The binder covered a small patch on a DUF3283 family protein from Aeromonas: a helical face bearing lysine, alanine, tyrosine and tryptophan, and an adjoining loop presenting proline and glutamate.

Target sequence: MSFNLCSLPKEQQERVEVEKAAAYAVWKERTPEIKVPAESEAGNYKGDMQAYFLQQVERYRKVK

Starting antibody Fv: VH: EVQLVESGGGLVQPGGSLRLSCAASGFTISDYSMHWVRQAPGKGLEWVARIYLKASDIRYADSVKGRFTISADTSKNTAYLQMNSLRAEDTAVYYCARLKVDYRLGALLLDYWGQGTLVTVSS VL: DIQMTQSPSSLSASVGDRVTITCRASQDKYPFLEKHIAWYQQKPGKAPKLLIYWGSVLESGVPSRFSGSGSGTDFTLTISSLQPEDFATYYCQQHVDWPYTFGQGTKVEIK

Predicted structure:
Amino acid sequence: MSFNLCSLPKEQQERVEVEKAAAYAVWKERTPEIKVPAESEAGNYKGDMQAYFLQQVERYRKVK
Amino acid sequence: EVQLVESGGGLVQPGGSLRLSCAASGFTISDYSMHWVRQAPGKGLEWVARIYLKASDIRYADSVKGRFTISADTSKNTAYLQMNSLRAEDTAVYYCARLKVDYRLGALLLDYWGQGTLVTVSS
Amino acid sequence: DIQMTQSPSSLSASVGDRVTITCRASQDKYPFLEKHIAWYQQKPGKAPKLLIYWGSVLESGVPSRFSGSGSGTDFTLTISSLQPEDFATYYCQQHVDWPYTFGQGTKVEIK
Repeated sequence: MSFNLCSLPKEQQERVEVEKAAAYAVWKERTPEIKVPAESEAGNYKGDMQAYFLQQVERYRKVK
Repeated sequence: EVQLVESGGGLVQPGGSLRLSCAASGFTISDYSMHWVRQAPGKGLEWVARIYLKASDIRYADSVKGRFTISADTSKNTAYLQMNSLRAEDTAVYYCARLKVDYRLGALLLDYWGQGTLVTVSS
Repeated sequence: DIQMTQSPSSLSASVGDRVTITCRASQDKYPFLEKHIAWYQQKPGKAPKLLIYWGSVLESGVPSRFSGSGSGTDFTLTISSLQPEDFATYYCQQHVDWPYTFGQGTKVEIK
């Protein structure tokens, strides 16, 4: 059975979406035709979610 | 109107060389990533190489690395594929294609392709 | 490298049939691979033509009978009502990680 994001509490849904956004921001940073710093999207988040976003950016920067 | 026209294909013996050209019109090639994709007779598509001049980024498939060189001449609005040390498995139709960015999505797409040029490597 | 495996390798169908072609990626390096899938149509002697990018966005001029979907490592191209001009070979491609690999193709023939 596929993982269903809609069945999670809203805060956990937000964390899943922030992780995906961080992974995507790193992918854009690595893509020469786009190439923007992943941190440039941090301003879309506040407080704990901004910290989580930046943590996930560092995590995905280490993915080979 | 965007157009890509490949040329330079032909019959060559193993170990030989050919230079393919991809003449672009309707856009400036330095604004886009330019790609070569090949297709052996009766087979599927294989990505070969790309050049993106704005980032000085050149990439090759492992199967051609060290033998093929991609380049571009912005004054002629033309990309090139220099193919050296050709082998029978390099026999294919070679297409050039333009990579576009859909900036709203951050999406990559090969939106225009040339008609292809046939390279036959045979003794 | 991410390898793309298509199924079936070929199929025969009648005009008006619903056709589904699948594409599977060998790995899921990022949690958004489904958004970086493109689909192409190729007719004999012609260059590939882009149908769908971003997993599900139709390229301009492509009929609405074509649709793309998927999640994780499994993706589909659907033709809701096959037309005579749809006999071709179809390829998927991923644009998420270098090198940008294609599936091996699916040939669609009229029965």

All structures and outcomes described here were computed, and none was measured. Heavy and light chain residues carry the prefixes H: and L:, target residues have no prefix, and numbering is sequential along each chain.

At the start, the heavy chain surrounded Glu33 and reached Tyr24 and Trp27 with CDR-H3, while CDR-L1 lay along the helix. Each step edited the template, meaning the best design so far.

Step 1 changed H:valine 101 to glycine and H:glycine 106 to tyrosine. Binding was expected to decrease sharply relative to the template. In CDR-H3, H:Val101 had rested against Glu33 and Ile34, and the H:Gly106 backbone had hydrogen-bonded to Tyr24. The variant could not be placed reliably, so lost packing and crowding by the new ring were both only possibilities.

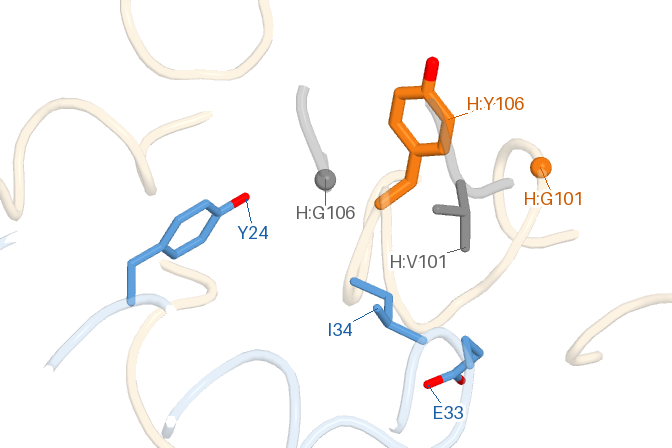
H:valine 101 to glycine and H:glycine 106 to tyrosine, overlaid on the template's pose, with old side chains gray, new ones orange, and target Tyr24, Glu33 and Ile34 blue. Here and below, any dashes link polar atoms that lie close in one sampled model; the text counts only contacts that most of the models share.

Once step 2 introduced H:leucine 99 to glutamine and H:leucine 110 to phenylalanine, the predicted interaction weakened greatly. H:Leu99 had packed against Glu33, whereas H:Leu110 had no lasting target contact. No dependable binding geometry emerged; added polarity or bulk may have disturbed CDR-H3.

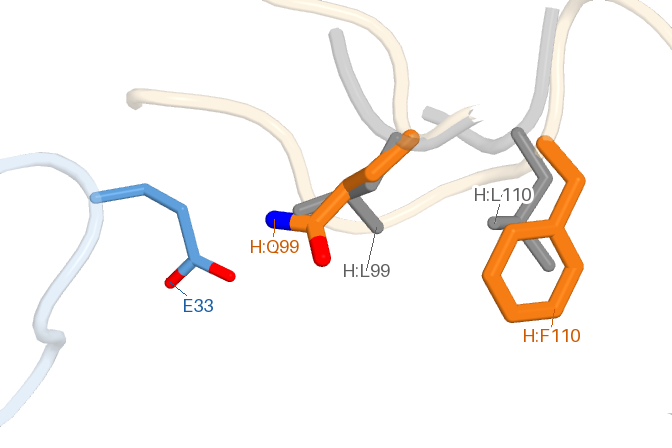
H:leucine 99 to glutamine and H:leucine 110 to phenylalanine, overlaid on the template's pose with Glu33.

Step 3 combined H:tyrosine 52 to arginine with L:lysine 29 to proline, making the antibody a poorer predicted binder than the template. The CDR-H2 tyrosine had covered Pro32 and Glu33, but arginine kept only Pro32, despite a charge complementary to glutamate. Proline gave up the lysine's contact with Lys64. A new contact between H:Ala55 and Pro32 apparently did not compensate.

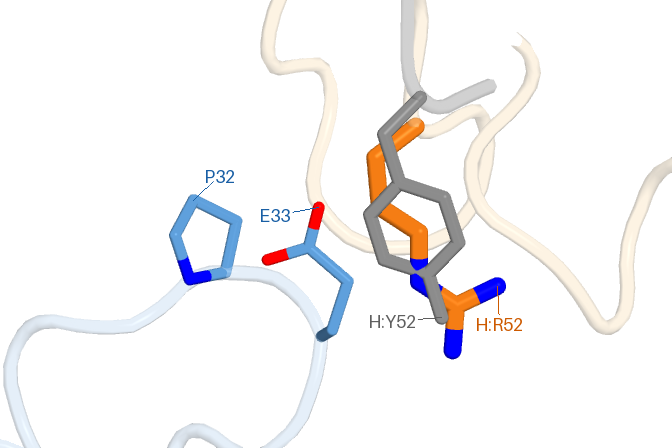
H:tyrosine 52 to arginine, beside Pro32 and Glu33.

Step 4 changed H:leucine 99 to tryptophan and L:tyrosine 30 to asparagine. Set against the template, this variant was modelled as a weaker binder. Tryptophan still met Glu33, but the short asparagine only grazed Trp27, where tyrosine had hydrogen-bonded to Arg30 and leaned on Tyr60. L:Lys29 also lost Lys64, so the visible losses lay in CDR-L1.

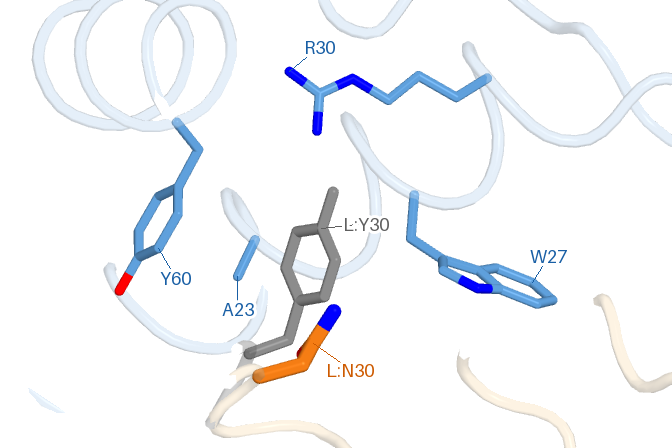
L:tyrosine 30 to asparagine, with Ala23, Trp27, Arg30 and Tyr60.

In step 5, with H:serine 33 to methionine and L:lysine 29 to threonine, predicted affinity sank far below the template's. The CDR-H1 serine had hydrogen-bonded to Glu33, and the lysine had touched Lys64. The new contacts were uncertain, but methionine lacks a hydroxyl and needs more room, which may have mattered beside the glutamate.

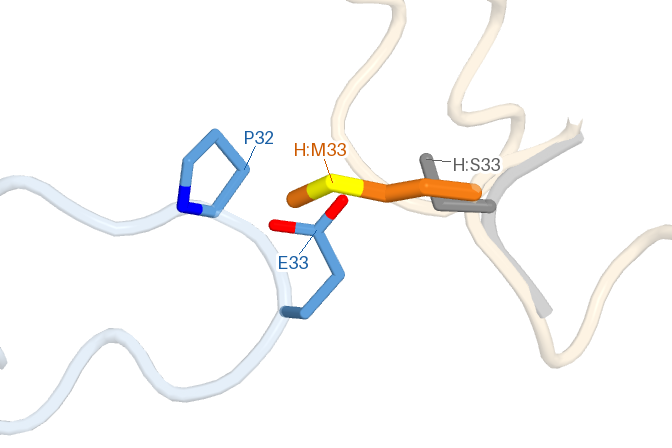
H:serine 33 to methionine, overlaid on the template's pose near Pro32 and Glu33.

Owing to step 6's edits, H:aspartate 57 to leucine and H:leucine 99 to aspartate, the modelled complex weakened severely. The original residues had lain against Pro32 and Glu33 respectively, and the variant found no trustworthy placement. A carboxylate at H:99 could have repelled Glu33, although that edit was not isolated.

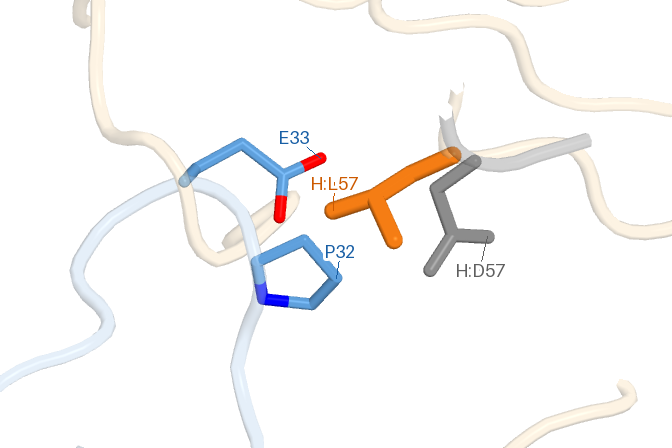
H:aspartate 57 to leucine, overlaid on the template's pose near Pro32 and Glu33.

Step 7 changed H:leucine 105 to glutamate and L:phenylalanine 32 to arginine. Binding was expected to fall far below the template's. H:Leu105 had bonded to Tyr24 through its backbone, while L:Phe32 had nestled among Ala23, Tyr24 and Trp27. The variant's pose was unresolved, but a charged arginine seemed ill suited to that largely nonpolar surface.

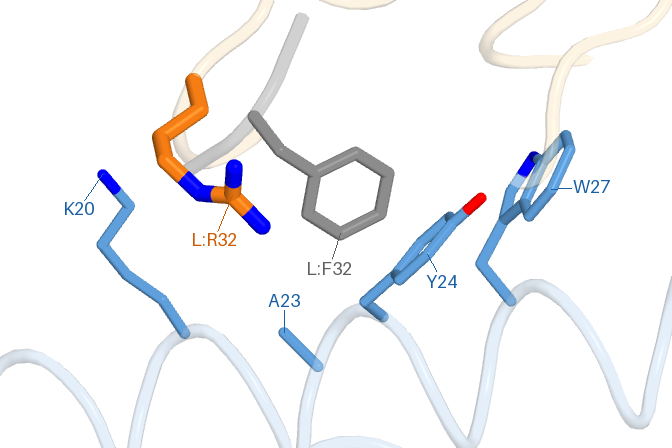
L:phenylalanine 32 to arginine, overlaid on the template's pose with Lys20, Ala23, Tyr24 and Trp27.

Once step 8 introduced L:lysine 35 to phenylalanine and L:histidine 95 to asparagine, the predicted interaction strengthened. The lysine had made no persistent contact, whereas phenylalanine settled against Lys20 and Tyr24. An aromatic ring can cover both a lysine's hydrocarbon stem and a neighbouring ring, and this edit also removed a positive charge near Lys20.

In CDR-L3, L:95 merely brushed Trp27 before and after, though neither edit was tried alone. The gain came despite the loss of three pairings: H:Asp57 with Pro32, H:Val101 with Ile34, and the hydrogen bond from L:Tyr30 to Arg30. Both edits entered the template.

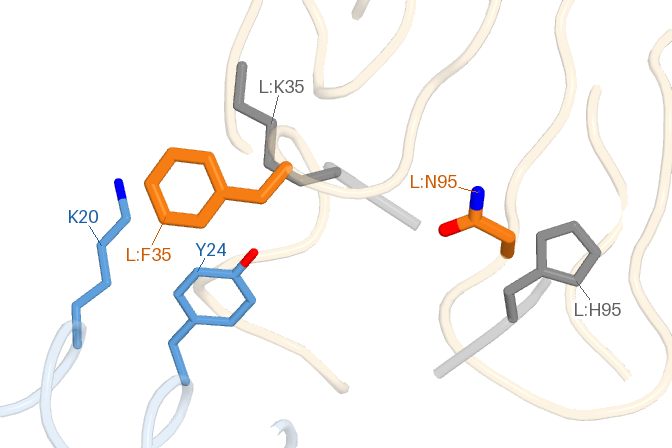
L:lysine 35 to phenylalanine and L:histidine 95 to asparagine, with Lys20 and Tyr24.

Step 9 paired L:lysine 29 to isoleucine with L:histidine 36 to threonine, making the antibody a better predicted binder than the new template. L:Lys29 no longer held the target steadily, and neither did isoleucine. Histidine had touched Tyr24 and Trp27; threonine kept only Trp27, while L:Pro31 regained contact with Ala23. Perhaps the smaller residue let CDR-L1 sit more comfortably, but the contacts did not clearly explain the gain. Both edits were carried forward.

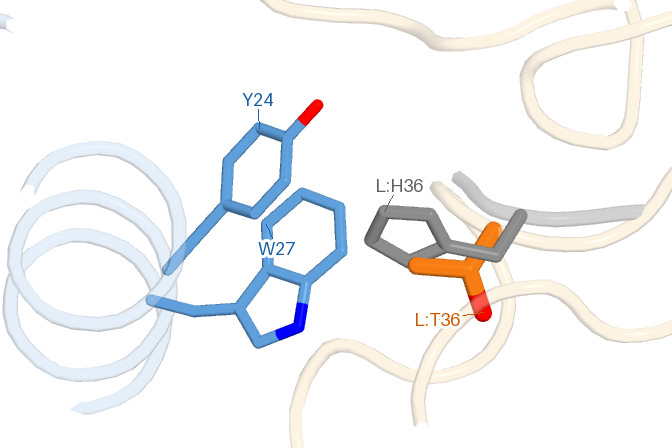
L:histidine 36 to threonine, beside Tyr24 and Trp27.

Step 10 changed H:arginine 104 to glutamate and L:glutamate 59 to glutamine. Set against the template, the variant was computed to be a roughly equivalent binder. Neither position engaged the target consistently before or after, which probably explained why even a charge reversal was tolerated. The edits were not kept.

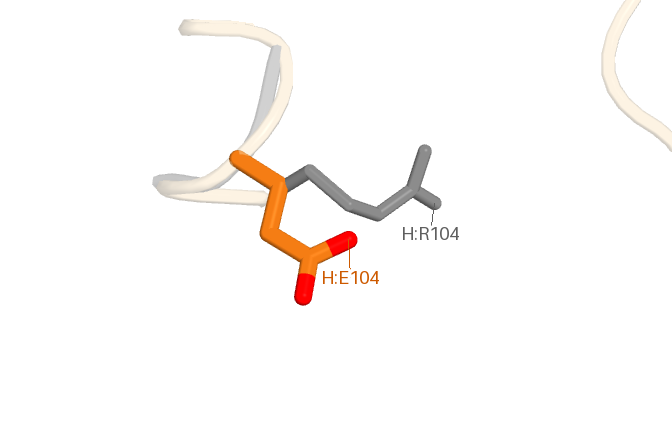
H:arginine 104 to glutamate, with no target residue near enough to draw.

With H:serine 33 to aspartate and H:leucine 105 to isoleucine in step 11, predicted affinity dropped far beneath the template's. No reliable pose was found. Aspartate replaced a hydrogen-bond donor to Glu33 with a potentially repulsive charge, and isoleucine's branch near the backbone might have disturbed the bond from H:105 to Tyr24.

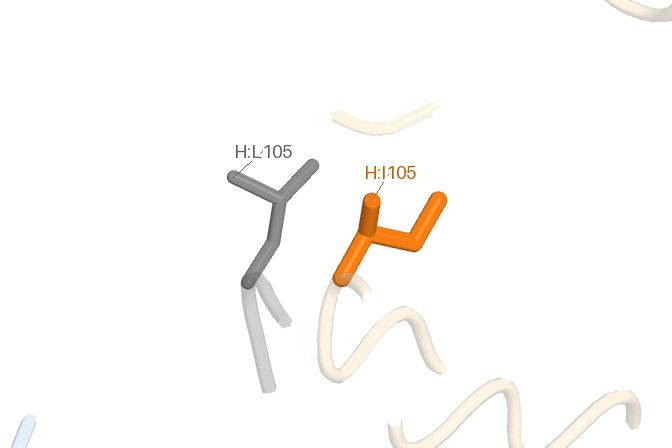
H:leucine 105 to isoleucine, overlaid on the template's pose, with no target residue near enough to draw.

Owing to H:serine 33 to lysine and L:phenylalanine 35 to tryptophan in step 12, the modelled complex weakened greatly. The serine had bonded to Glu33 and the phenylalanine had covered Lys20 and Tyr24, but their replacements could not be positioned with confidence. Both were larger, so crowding may have outweighed any attraction between lysine and Glu33.

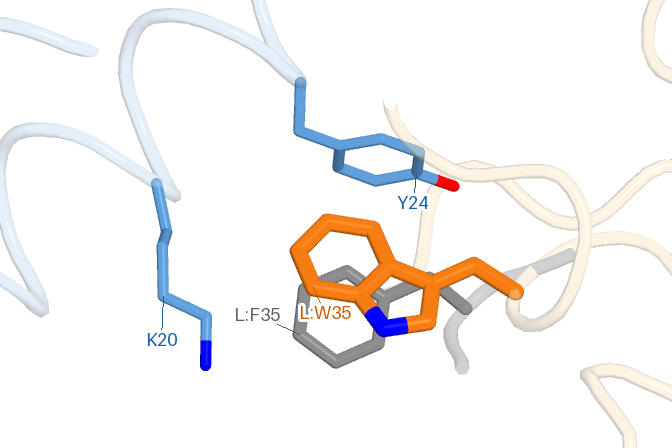
L:phenylalanine 35 to tryptophan, beside Lys20 and Tyr24.

Step 13 changed H:arginine 50 to proline and L:glutamate 34 to aspartate. Binding was expected to decrease steeply relative to the template. Each original residue had formed a salt bridge, H:Arg50 with Glu33 and L:Glu34 with Lys20. The variant had no convincing pose; proline removed the positive charge and may also have distorted the strand leading into the CDR-H2 loop.

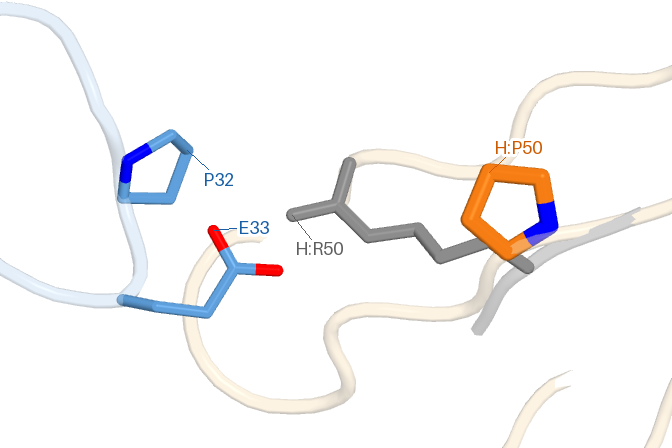
H:arginine 50 to proline, overlaid on the template's pose near Pro32 and Glu33.

Once step 14 introduced L:aspartate 28 to asparagine and L:phenylalanine 32 to asparagine, the predicted interaction became much weaker. L:28 had no stable contact in either form. At L:32, packing across Ala23, Tyr24 and Trp27 gave way to a glancing touch on Lys20, suggesting that a small polar amide could not replace the ring. Restored contacts of H:Asp57 with Pro32 and H:Val101 with Ile34 did not rescue the design.

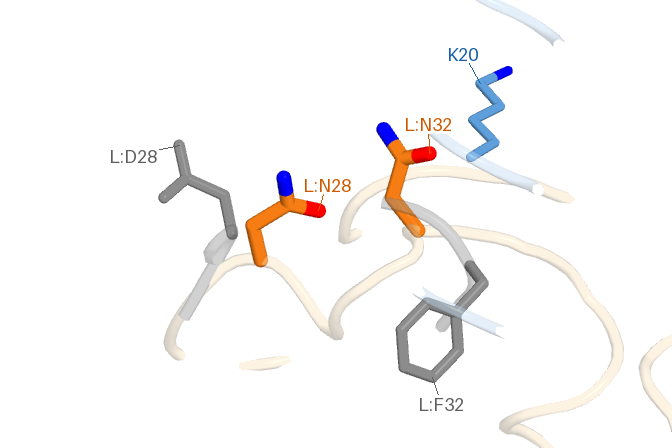
L:aspartate 28 to asparagine and L:phenylalanine 32 to asparagine, with Lys20 and the template overlaid on the variant's pose.

Step 15 joined H:tyrosine 52 to methionine with L:phenylalanine 32 to tyrosine, making the antibody a far poorer predicted binder than the template. Methionine preserved the contacts with Pro32 and Glu33. The new tyrosine, however, left Ala23, Tyr24 and Trp27 for Glu19 and Lys20, perhaps because its hydroxyl was costly to bury. Nearby, L:Pro31 lost Ala23, L:Glu34 lost its salt bridge, and L:Phe35 lost Lys20.

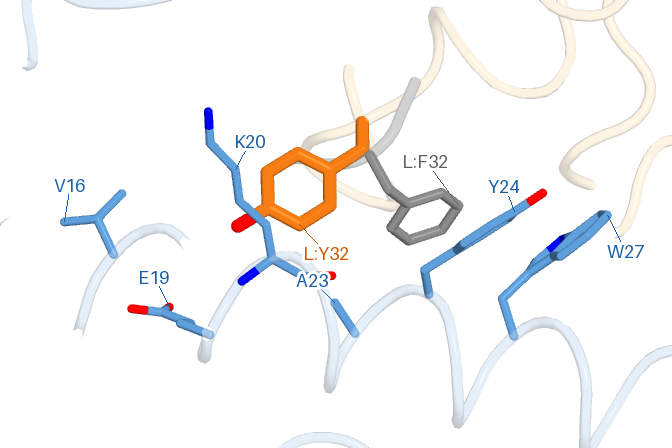
L:phenylalanine 32 to tyrosine, with Val16, Glu19, Lys20, Ala23, Tyr24 and Trp27.

Step 16 changed H:aspartate 57 to phenylalanine and, again, L:phenylalanine 32 to tyrosine. Set against the template, it gave a much weaker predicted binder. H:Phe57 lay against Pro32, which aspartate had only skimmed, and H:Val101 recovered Ile34. Yet L:Tyr32 again abandoned the nonpolar patch for Lys20. The same displacement alongside two different partner edits pointed to the added hydroxyl as the likely problem.

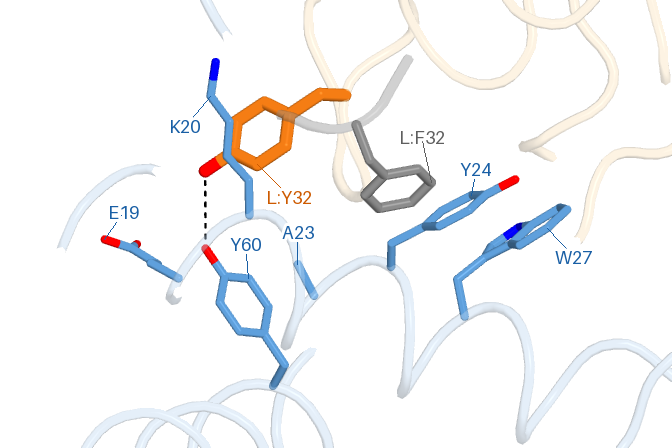
L:phenylalanine 32 to tyrosine, with Glu19, Lys20, Ala23, Tyr24, Trp27 and Tyr60.

In step 17, with H:serine 33 to arginine and H:leucine 108 to isoleucine, computed affinity sank far below the template's. Arginine replaced the serine's hydrogen bond with a salt bridge to Glu33 and bonded to the Pro32 backbone, but H:Tyr52 lost both of those residues. Isoleucine kept Trp27 and Ile34 while trading Thr31 for Glu33. The long arginine may have gained its polar contacts at the expense of a neighbour's packing.

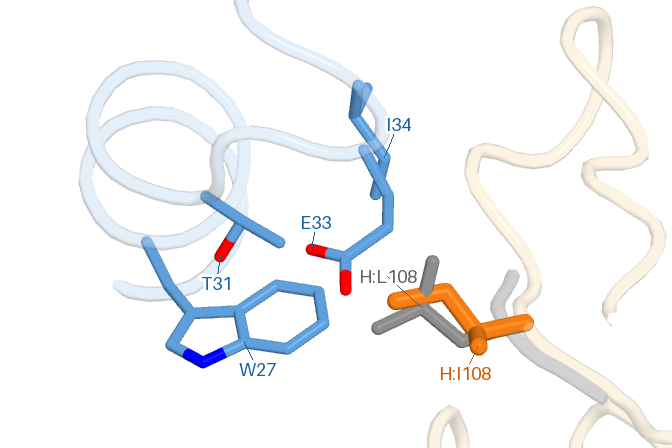
H:leucine 108 to isoleucine, with Trp27, Thr31, Glu33 and Ile34.

Owing to H:arginine 50 to tyrosine and L:glutamate 34 to aspartate in step 18, the modelled complex weakened sharply. The shorter aspartate maintained the salt bridge to Lys20, whereas the neutral tyrosine scarcely reached Glu33. Losing the arginine's salt bridge was therefore the likelier cause, although a cost from aspartate could not be excluded.

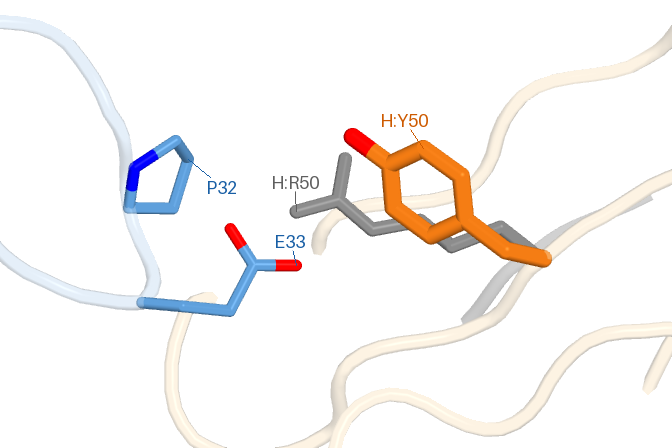
H:arginine 50 to tyrosine, beside Pro32 and Glu33.

The best design overall was the template formed in step 9, carrying L:lysine 29 to isoleucine, L:lysine 35 to phenylalanine, L:histidine 36 to threonine and L:histidine 95 to asparagine. It was predicted to bind far better than the start, with moderate confidence in its interface.

Final sequence: VH: EVQLVESGGGLVQPGGSLRLSCAASGFTISDYSMHWVRQAPGKGLEWVARIYLKASDIRYADSVKGRFTISADTSKNTAYLQMNSLRAEDTAVYYCARLKVDYRLGALLLDYWGQGTLVTVSS VL: DIQMTQSPSSLSASVGDRVTITCRASQDIYPFLEFTIAWYQQKPGKAPKLLIYWGSVLESGVPSRFSGSGSGTDFTLTISSLQPEDFATYYCQQNVDWPYTFGQGTKVEIK

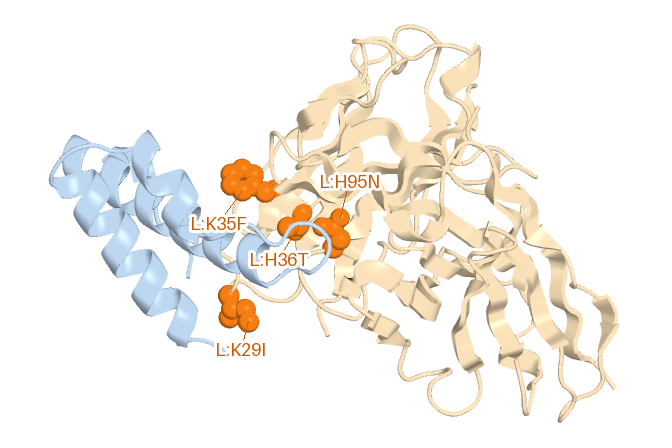
The whole final complex, with the target pale blue, the binder pale orange, and side chains that differ from the start as orange spheres.

Along the target helix, the predictions favored nonpolar rings: phenylalanine at L:32 against Ala23, Tyr24 and Trp27, and at L:35 against Lys20 and Tyr24. Around them, the best design had acidic L:Glu34 paired with Lys20, compact L:Thr36 and aliphatic H:Leu108 and L:Val96 on Trp27, and hydrogen bonds to Tyr24 from L:Trp54 and the backbone of H:105 and H:106.

At the target loop, they favored enclosing Glu33 with a small hydroxyl at H:33, a positive arginine at H:50, and packing from H:Tyr52, H:Leu99 and H:Val101. Because edits came in pairs, single-position preferences remained inferences. Within that limit, the predictions argued against polar or charged groups at L:32, even a tyrosine hydroxyl, against larger or charged residues at H:33, against acids beside Glu33, and against giving up the H:Arg50 salt bridge.